A phenylalanine on a β-strand, lying between a greasy helix face and a cluster of aspartates, marked this site on a response regulator from Erythrobacteraceae (possibly a single domain of the protein). The binder was a helical miniprotein of 90 residues. All structures and binding effects described here were computed, and none is an experimental finding.

Target: MHVTHILIVDDDEIIAEMASQILMDAGHASGWVPDGKRALELLNWRRPDLLLLDQDMPGLTGAQVLRSLRSSAENYDLPVIMFTGISGIEDENAAFHNGA

Starting binder: MKKKKEEKKKENKKKKEILLELIKLLMELFSKYDPRALKILKHMLKSMEKRLNELEEDSEDEEEKSKFLDSMYTLLQKIMKAAMVIIEEQ

Backbone model:
Amino acid sequence: MHVTHILIVDDDEIIAEMASQILMDAGHASGWVPDGKRALELLNWRRPDLLLLDQDMPGLTGAQVLRSLRSSAENYDLPVIMFTGISGIEDENAAFHNGA
Amino acid sequence: MKKKKEEKKKENKKKKEILLELIKLLMELFSKYDPRALKILKHMLKSMEKRLNELEEDSEDEEEKSKFLDSMYTLLQKIMKAAMVIIEEQ
């Protein structure tokens, strides 16, 4: 297992906290932030191994966050799982990107 | 008043049973595929199963239990949708 640190980006604080606890119970280091701006700010200081990214957030959507990451020289290859209840599969299907 | 609590307890027991059955089905589905992204989702499913099995049946706070189970269901739905996307792109 190479994935040791996972960041969750979800404005539903109850779900984000539960997901973080579930991942920590499974042996991963995990935390969460409630919006895309905070996510992008955190990534300037520490890069997680995987991002679980919700689409429906106030401010920056998940798709907008993903686009910003893929344009970054430092984070363009960060693995992202889109982790949302209403993500259009055909619209912005952001599969797990292998960071190899 | 007792009757209301007993109805909630039955409802919570049913929610837990449904969640455990769904988790089992998803883990079986995941066993047929092995992309790296599914490994993280599978770890989440195993941890969720463990937490559900550790849930105290005789807990006094059925409302808190109900909220926990509803949150687990929401999380499971997110996992299922993410997994379906990953699998369909194989």

Each trial made one or more mutations in the parent sequence, the best binder up to that point, and was compared with it.

In trial 1, F68M+K78A was predicted to bind much more weakly. Both positions were in binder helix 3. Phe68 had rested on target Met18, while Lys78 had paired with target Asp10 and Asp54 and lain against Ile15 and Phe83. Alanine offered neither that charge nor that reach, but the variant could not be placed reliably, and either mutation may have been responsible.

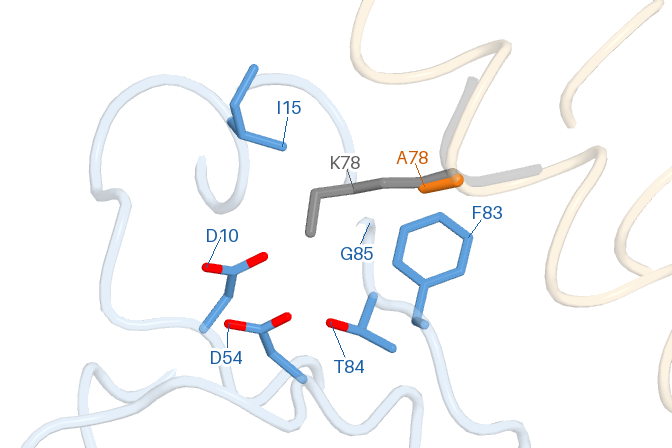
K78A laid onto the earlier pose near target Asp10, Asp54 and Phe83, with the old side chain gray, the new one orange and target residues blue. Dashes in these pictures mark polar contacts in a single prediction; the description keeps to bonds found in a majority of the models.

Trial 2, I40M+M48F in helix 2, sent computed binding sharply down. Ile40 had covered target Val3, Ile6 and Leu50, and Met48 had met target Ile22. The replacements were hydrophobic too, so shape may have been the problem, though no trustworthy pose emerged to show it.

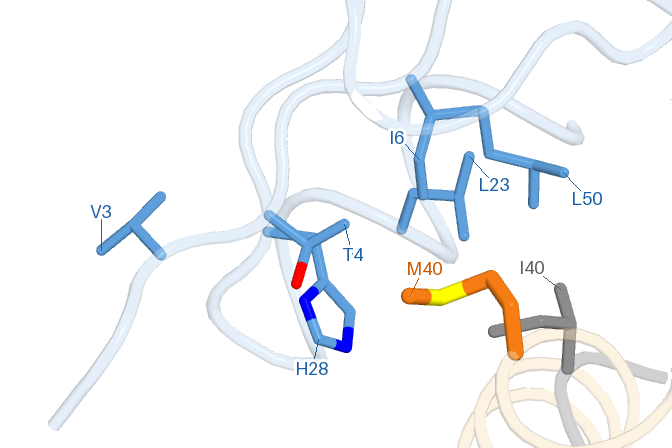
I40M near target Val3, Ile6 and Leu50.

M80R, in trial 3, was expected to help, and was carried forward. Neither side chain made a lasting contact with the target from this helix 3 position, so the contacts left the gain unexplained.

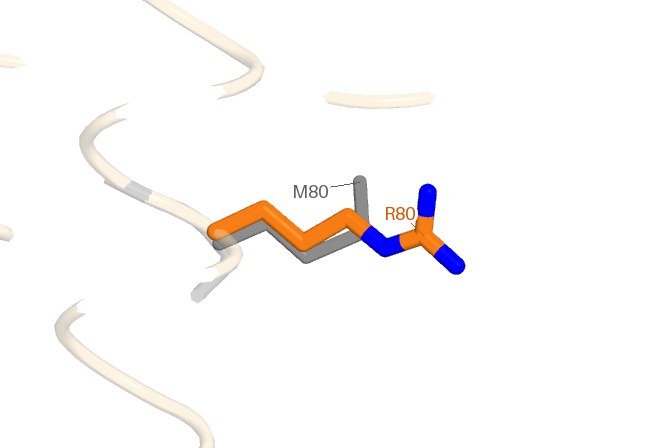
M80R, with no target residue close enough to be drawn.

Trial 4 introduced S47V, which was predicted to be tolerated, without gain. In helix 2, Ser47 had touched target Ile22 and hydrogen-bonded to its backbone. Valine gave up the bond but spread onto target Asp25 and Ala26, while binder Met44 and Arg51 lost some packing. These effects may have cancelled, and serine stayed.

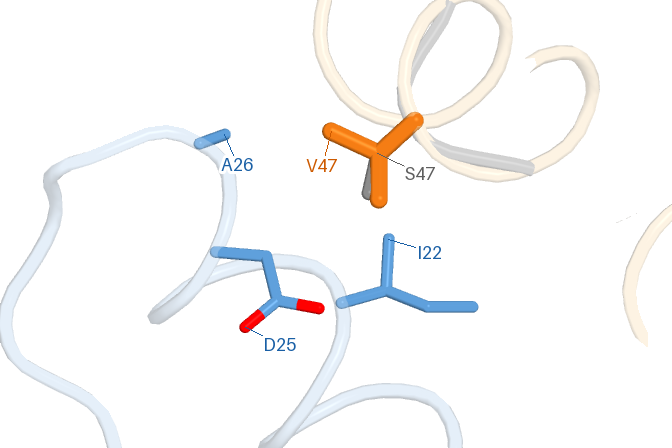
S47V by target Ile22, Asp25 and Ala26, with the old binder laid onto the new pose.

With R36F in trial 5, computed binding went up, and the mutation was kept. Arg36, early in helix 2, had only grazed target Met1, and phenylalanine lightly brushed Thr4 and Leu50 instead. The pose shifted, bringing binder Ala37 onto target Ile81 and taking binder Ile40 off Val3. The benefit may have come from this reseating more than from the ring's own contacts.

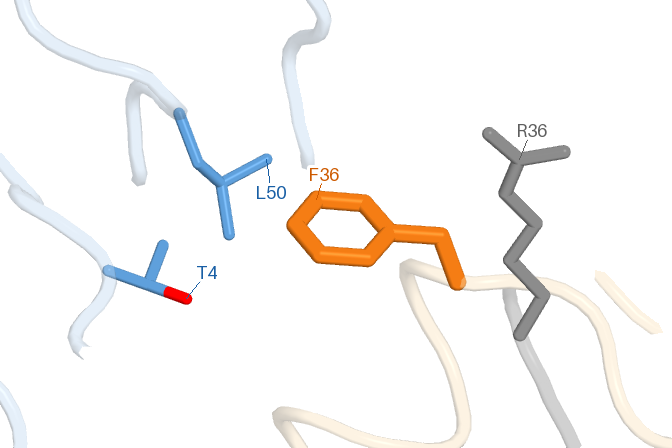
R36F by target Thr4 and Leu50, with the old binder laid onto the new pose.

Next door, A37F in trial 6 left computed binding about level and was not kept. Alanine had touched only target Ile81. The ring also reached Leu50 and Pro79, and binder Phe36 and Ile40 met target Val3, yet the extra hydrophobic contact brought no evident benefit.

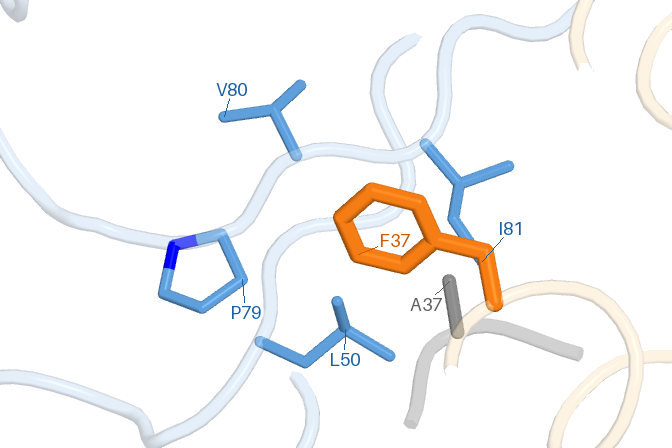
A37F by target Leu50, Pro79 and Ile81.

M44V+K78R, trial 7, was predicted to be very damaging, and gave no dependable pose. From helix 2, Met44 had reached among target Ala19, Ile22, Leu23 and Leu52, a space valine was probably too short to fill. Arginine kept the charge of Lys78, but its broader tip may have fitted poorly by target Asp10 and Asp54. The two effects could not be separated.

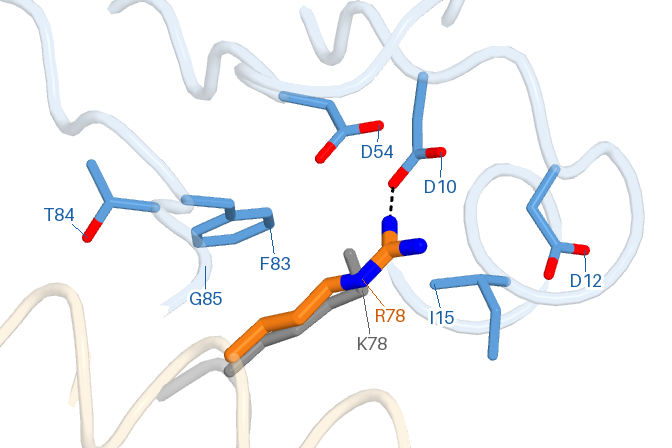
K78R near target Asp10, Asp54 and Phe83.

Trial 8, A37R+N53D, was predicted to bind more tightly and became the parent sequence. Arg37 kept alanine's contact with target Ile81, added Pro79 and hydrogen-bonded to the Val80 backbone, as suited a long side chain with a polar tip. Binder Phe36 settled onto target Thr4 and Pro79, and binder Tyr73 bonded to target Asn93, although binder Lys78 let go of Asp10. Position 53, in helix 2, stayed clear of the target, making Arg37 the likelier but unproven contributor.

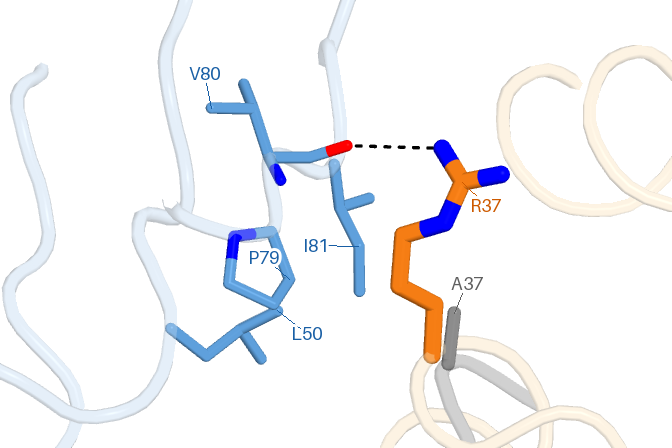
A37R by target Pro79, Val80 and Ile81.

Computed binding fell steeply in trial 9 with L75F+R80Y, both in helix 3. Phe75 kept leucine's contacts with target Met18, Ala19 and Phe83 and added Ile15 and Ile22. However, binder Met44, Arg51 and Phe68 each lost packing against that same target helix, which suggested crowding. Tyr80 also gave up a salt bridge that Arg80 had by then formed with target Glu92.

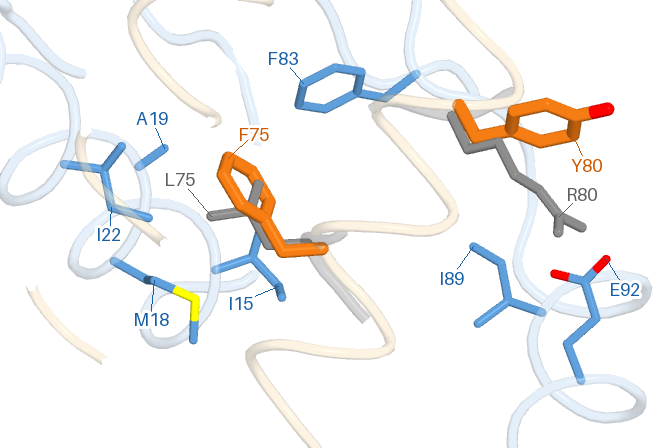
L75F+R80Y near target Met18, Ile22, Phe83 and Glu92.

In trial 10, L69M+D70W+Y73E in helix 3 was expected to hurt. Tyr73 had lain against target Ile86, Asn93 and Phe96 and hydrogen-bonded to Asn93. Asp70 had touched target His97, and Leu69 had skimmed Phe96. None of the replacements held a contact, and Lys15, Ile18 and Leu19 of binder helix 1 came off target Phe96. A charge in place of the ring plausibly suited this largely hydrophobic patch badly.

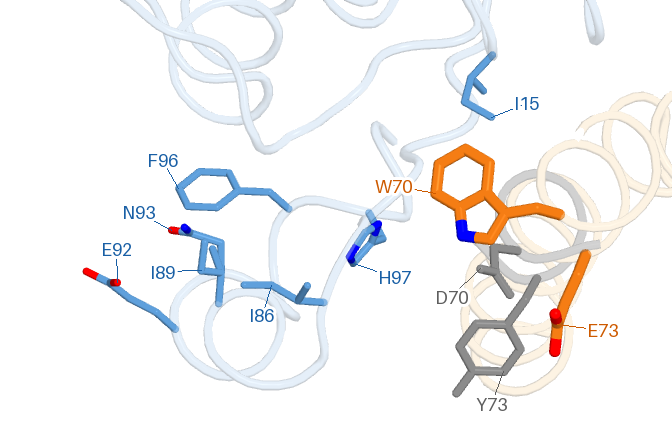
D70W and Y73E near target Ile86, Asn93, Phe96 and His97.

A82V, trial 11, was predicted to bind far more weakly. Ala82 in helix 3 had sat against target Phe83, and valine touched Ile81 as well. Binder Lys78 regained target Asp10, but binder Phe36 left Thr4 and Pro79, and Arg37 lost its bond to target Val80. The branched side chain apparently needed more room than there was, and disturbed the seating of helix 2.

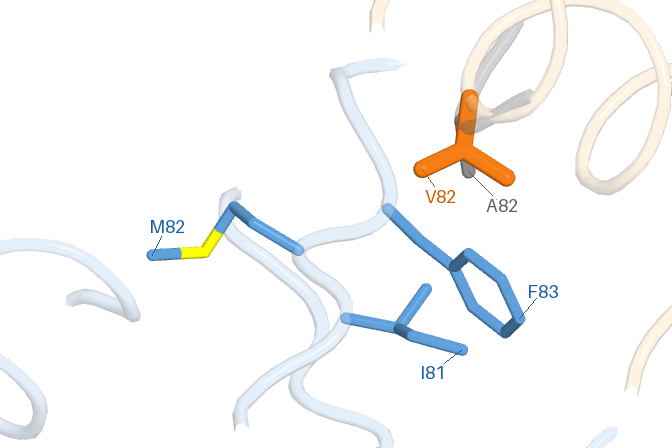
A82V by target Ile81, Met82 and Phe83.

Trial 12 combined K42S+L69S+K81N, and computed binding went down. Lys81 in helix 3 had hydrogen-bonded to the backbone of target loop residues Gly85 and Ser87. The shorter asparagine kept Gly85 but exchanged Ser87 for Thr84. Position 42 stayed off the target and position 69 remained marginal, so lost reach was a possible cause, as was poorer support within the binder.

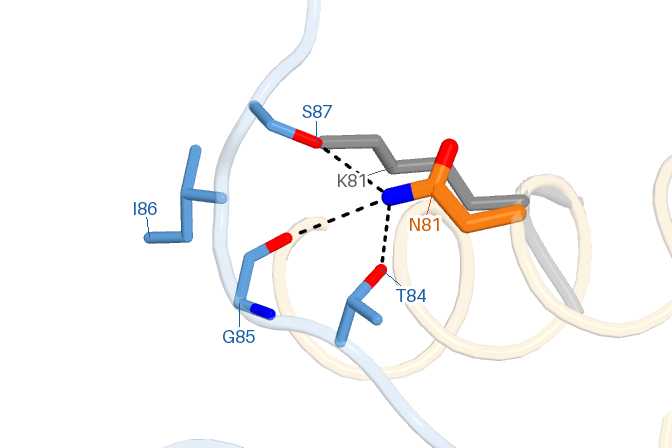
K81N by target Thr84, Gly85 and Ser87.

K14R+I18L+R51K was predicted to be advantageous in trial 13, and all three mutations were carried forward. In helix 1, Lys14 had hardly reached target Gly99. Arginine lay against it and hydrogen-bonded to the backbone of Ala95 and Phe96, near the end of a target helix, where free carbonyls tend to welcome a positive group. Leu18 retained target Phe96, and Lys51 retained Ile22 and the salt bridge with Asp25. Arg14 was thus the most visible change, though it was not tested alone.

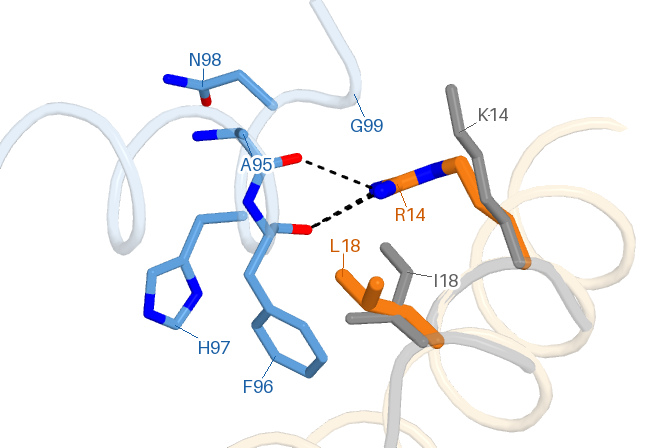
K14R and I18L by target Ala95, Phe96 and Gly99.

Trial 14, L18I+K51R+Y73G, was expected to hurt badly. Two mutations restored earlier residues, and Arg51 made the same contacts as lysine. Glycine lost the hold of Tyr73 on target Ile86, Asn93 and Phe96, while binder Ile18 and Arg14 also came away. The tyrosine may have organized this whole edge of the interface, and glycine may also have loosened helix 3.

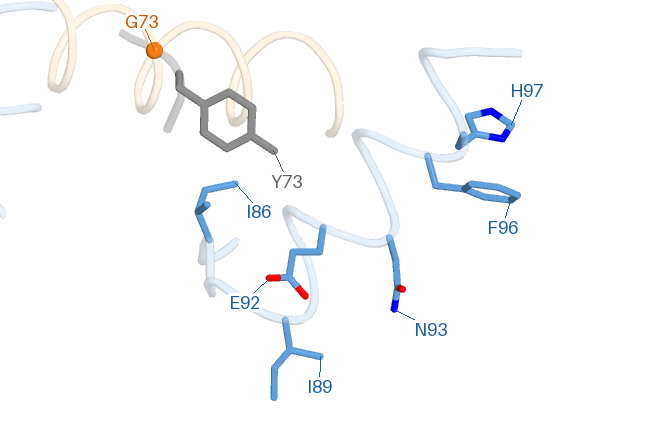
Y73G near target Ile86, Asn93 and Phe96.

For R14E+S47Y+K78Q in trial 15, computed binding dropped a long way. Glu14, unable to donate hydrogen bonds from its side chain, lost target Ala95, Phe96 and Gly99. Tyr47 moved from target Ile22 to Asp25 and Ala26. Gln78 kept target Phe83 and a bond to the Thr84 backbone, but lost Ile15 and the salt bridge with Asp54. Any of these could have contributed.

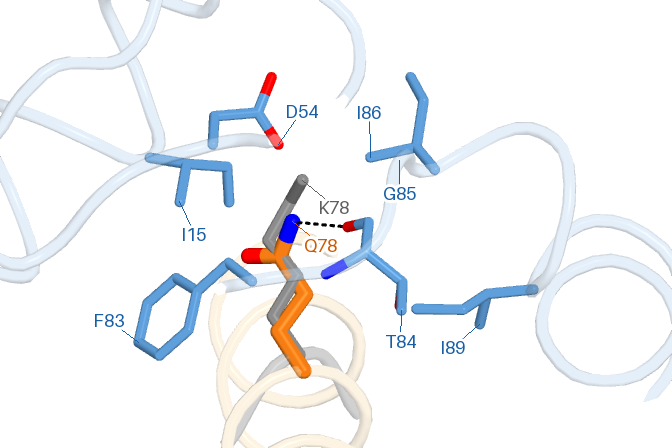
K78Q near target Ile15, Asp54, Phe83 and Thr84.

H43D+Y73G+Q77I, trial 16, was predicted to be severely damaging. Asp43 in helix 2 preserved histidine's hydrogen bond to target His28. In helix 3, Ile77 kept target Ile86 but lost glutamine's contact with Ile89 and its bond to Glu92. Gly73 touched nothing, and binder Arg14 detached as in trial 14, again pointing to the missing tyrosine.

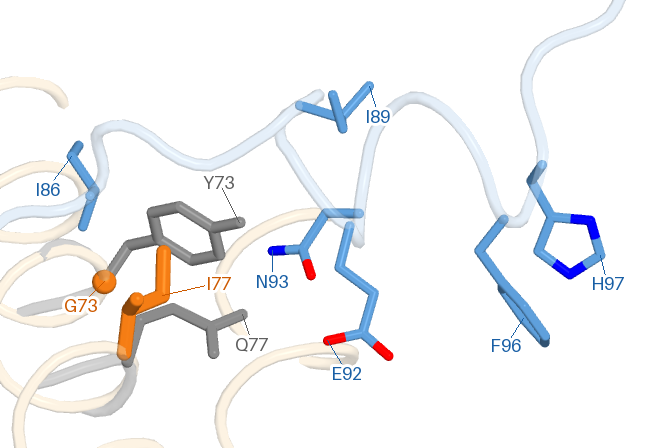
Y73G and Q77I near target Ile86, Ile89, Glu92 and Asn93.

Trial 17 made R37K, which was predicted to bind more weakly. Lysine reproduced arginine's contacts with target Pro79, Val80 and Ile81, so these did not explain the drop. Elsewhere the changes were mixed: binder Tyr73 left target Ile86 and binder Ile79 left Phe83, while new contacts formed with target Thr4 and Glu92.

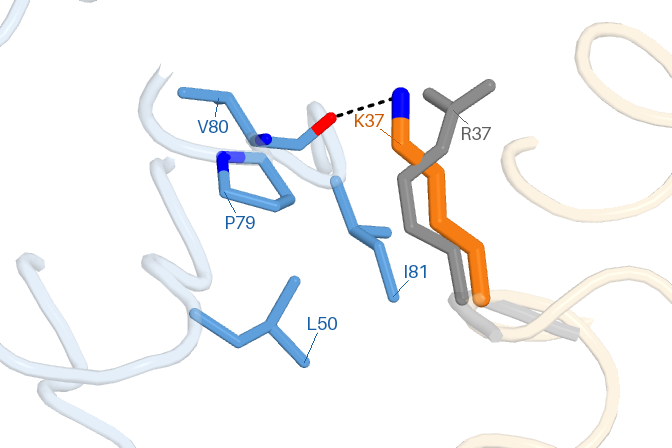
R37K by target Pro79, Val80 and Ile81.

The best design was that of trial 13, carrying K14R+I18L+R36F+A37R+R51K+N53D+M80R. It was predicted to bind much more tightly than the starting binder, with a confidently modelled interface.

Final binder: MKKKKEEKKKENKRKKELLLELIKLLMELFSKYDPFRLKILKHMLKSMEKKLDELEEDSEDEEEKSKFLDSMYTLLQKIRKAAMVIIEEQ

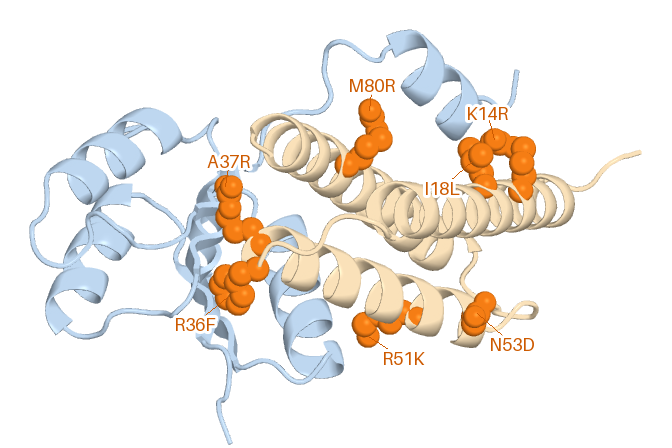
The whole final complex, with the target pale blue, the binder pale orange and side chains that differ from the start as orange spheres.

Overall, the predictions favored a closely fitted hydrophobic center: binder Met44, Met48, Phe68 and Leu75 along the target helix bearing Met18 and Ile22, Ile40 on target Leu50, and a small Ala82 against target Phe83. Beside the target's strands they preferred binder Phe36 to arginine, and Arg37 to lysine. They also favored designs with binder Tyr73 against target Asn93 and Phe96, Lys78 and Arg80 facing target Asp54 and Glu92, and Arg14 and Lys81 reaching the target backbone, although much of that evidence came from combined mutations. The changes to avoid, on these predictions, were extra bulk at binder position 82 and probably 75, removal of the ring at 73, and replacement of the lysine at 78. Touching more of the target was not in itself enough to raise computed binding.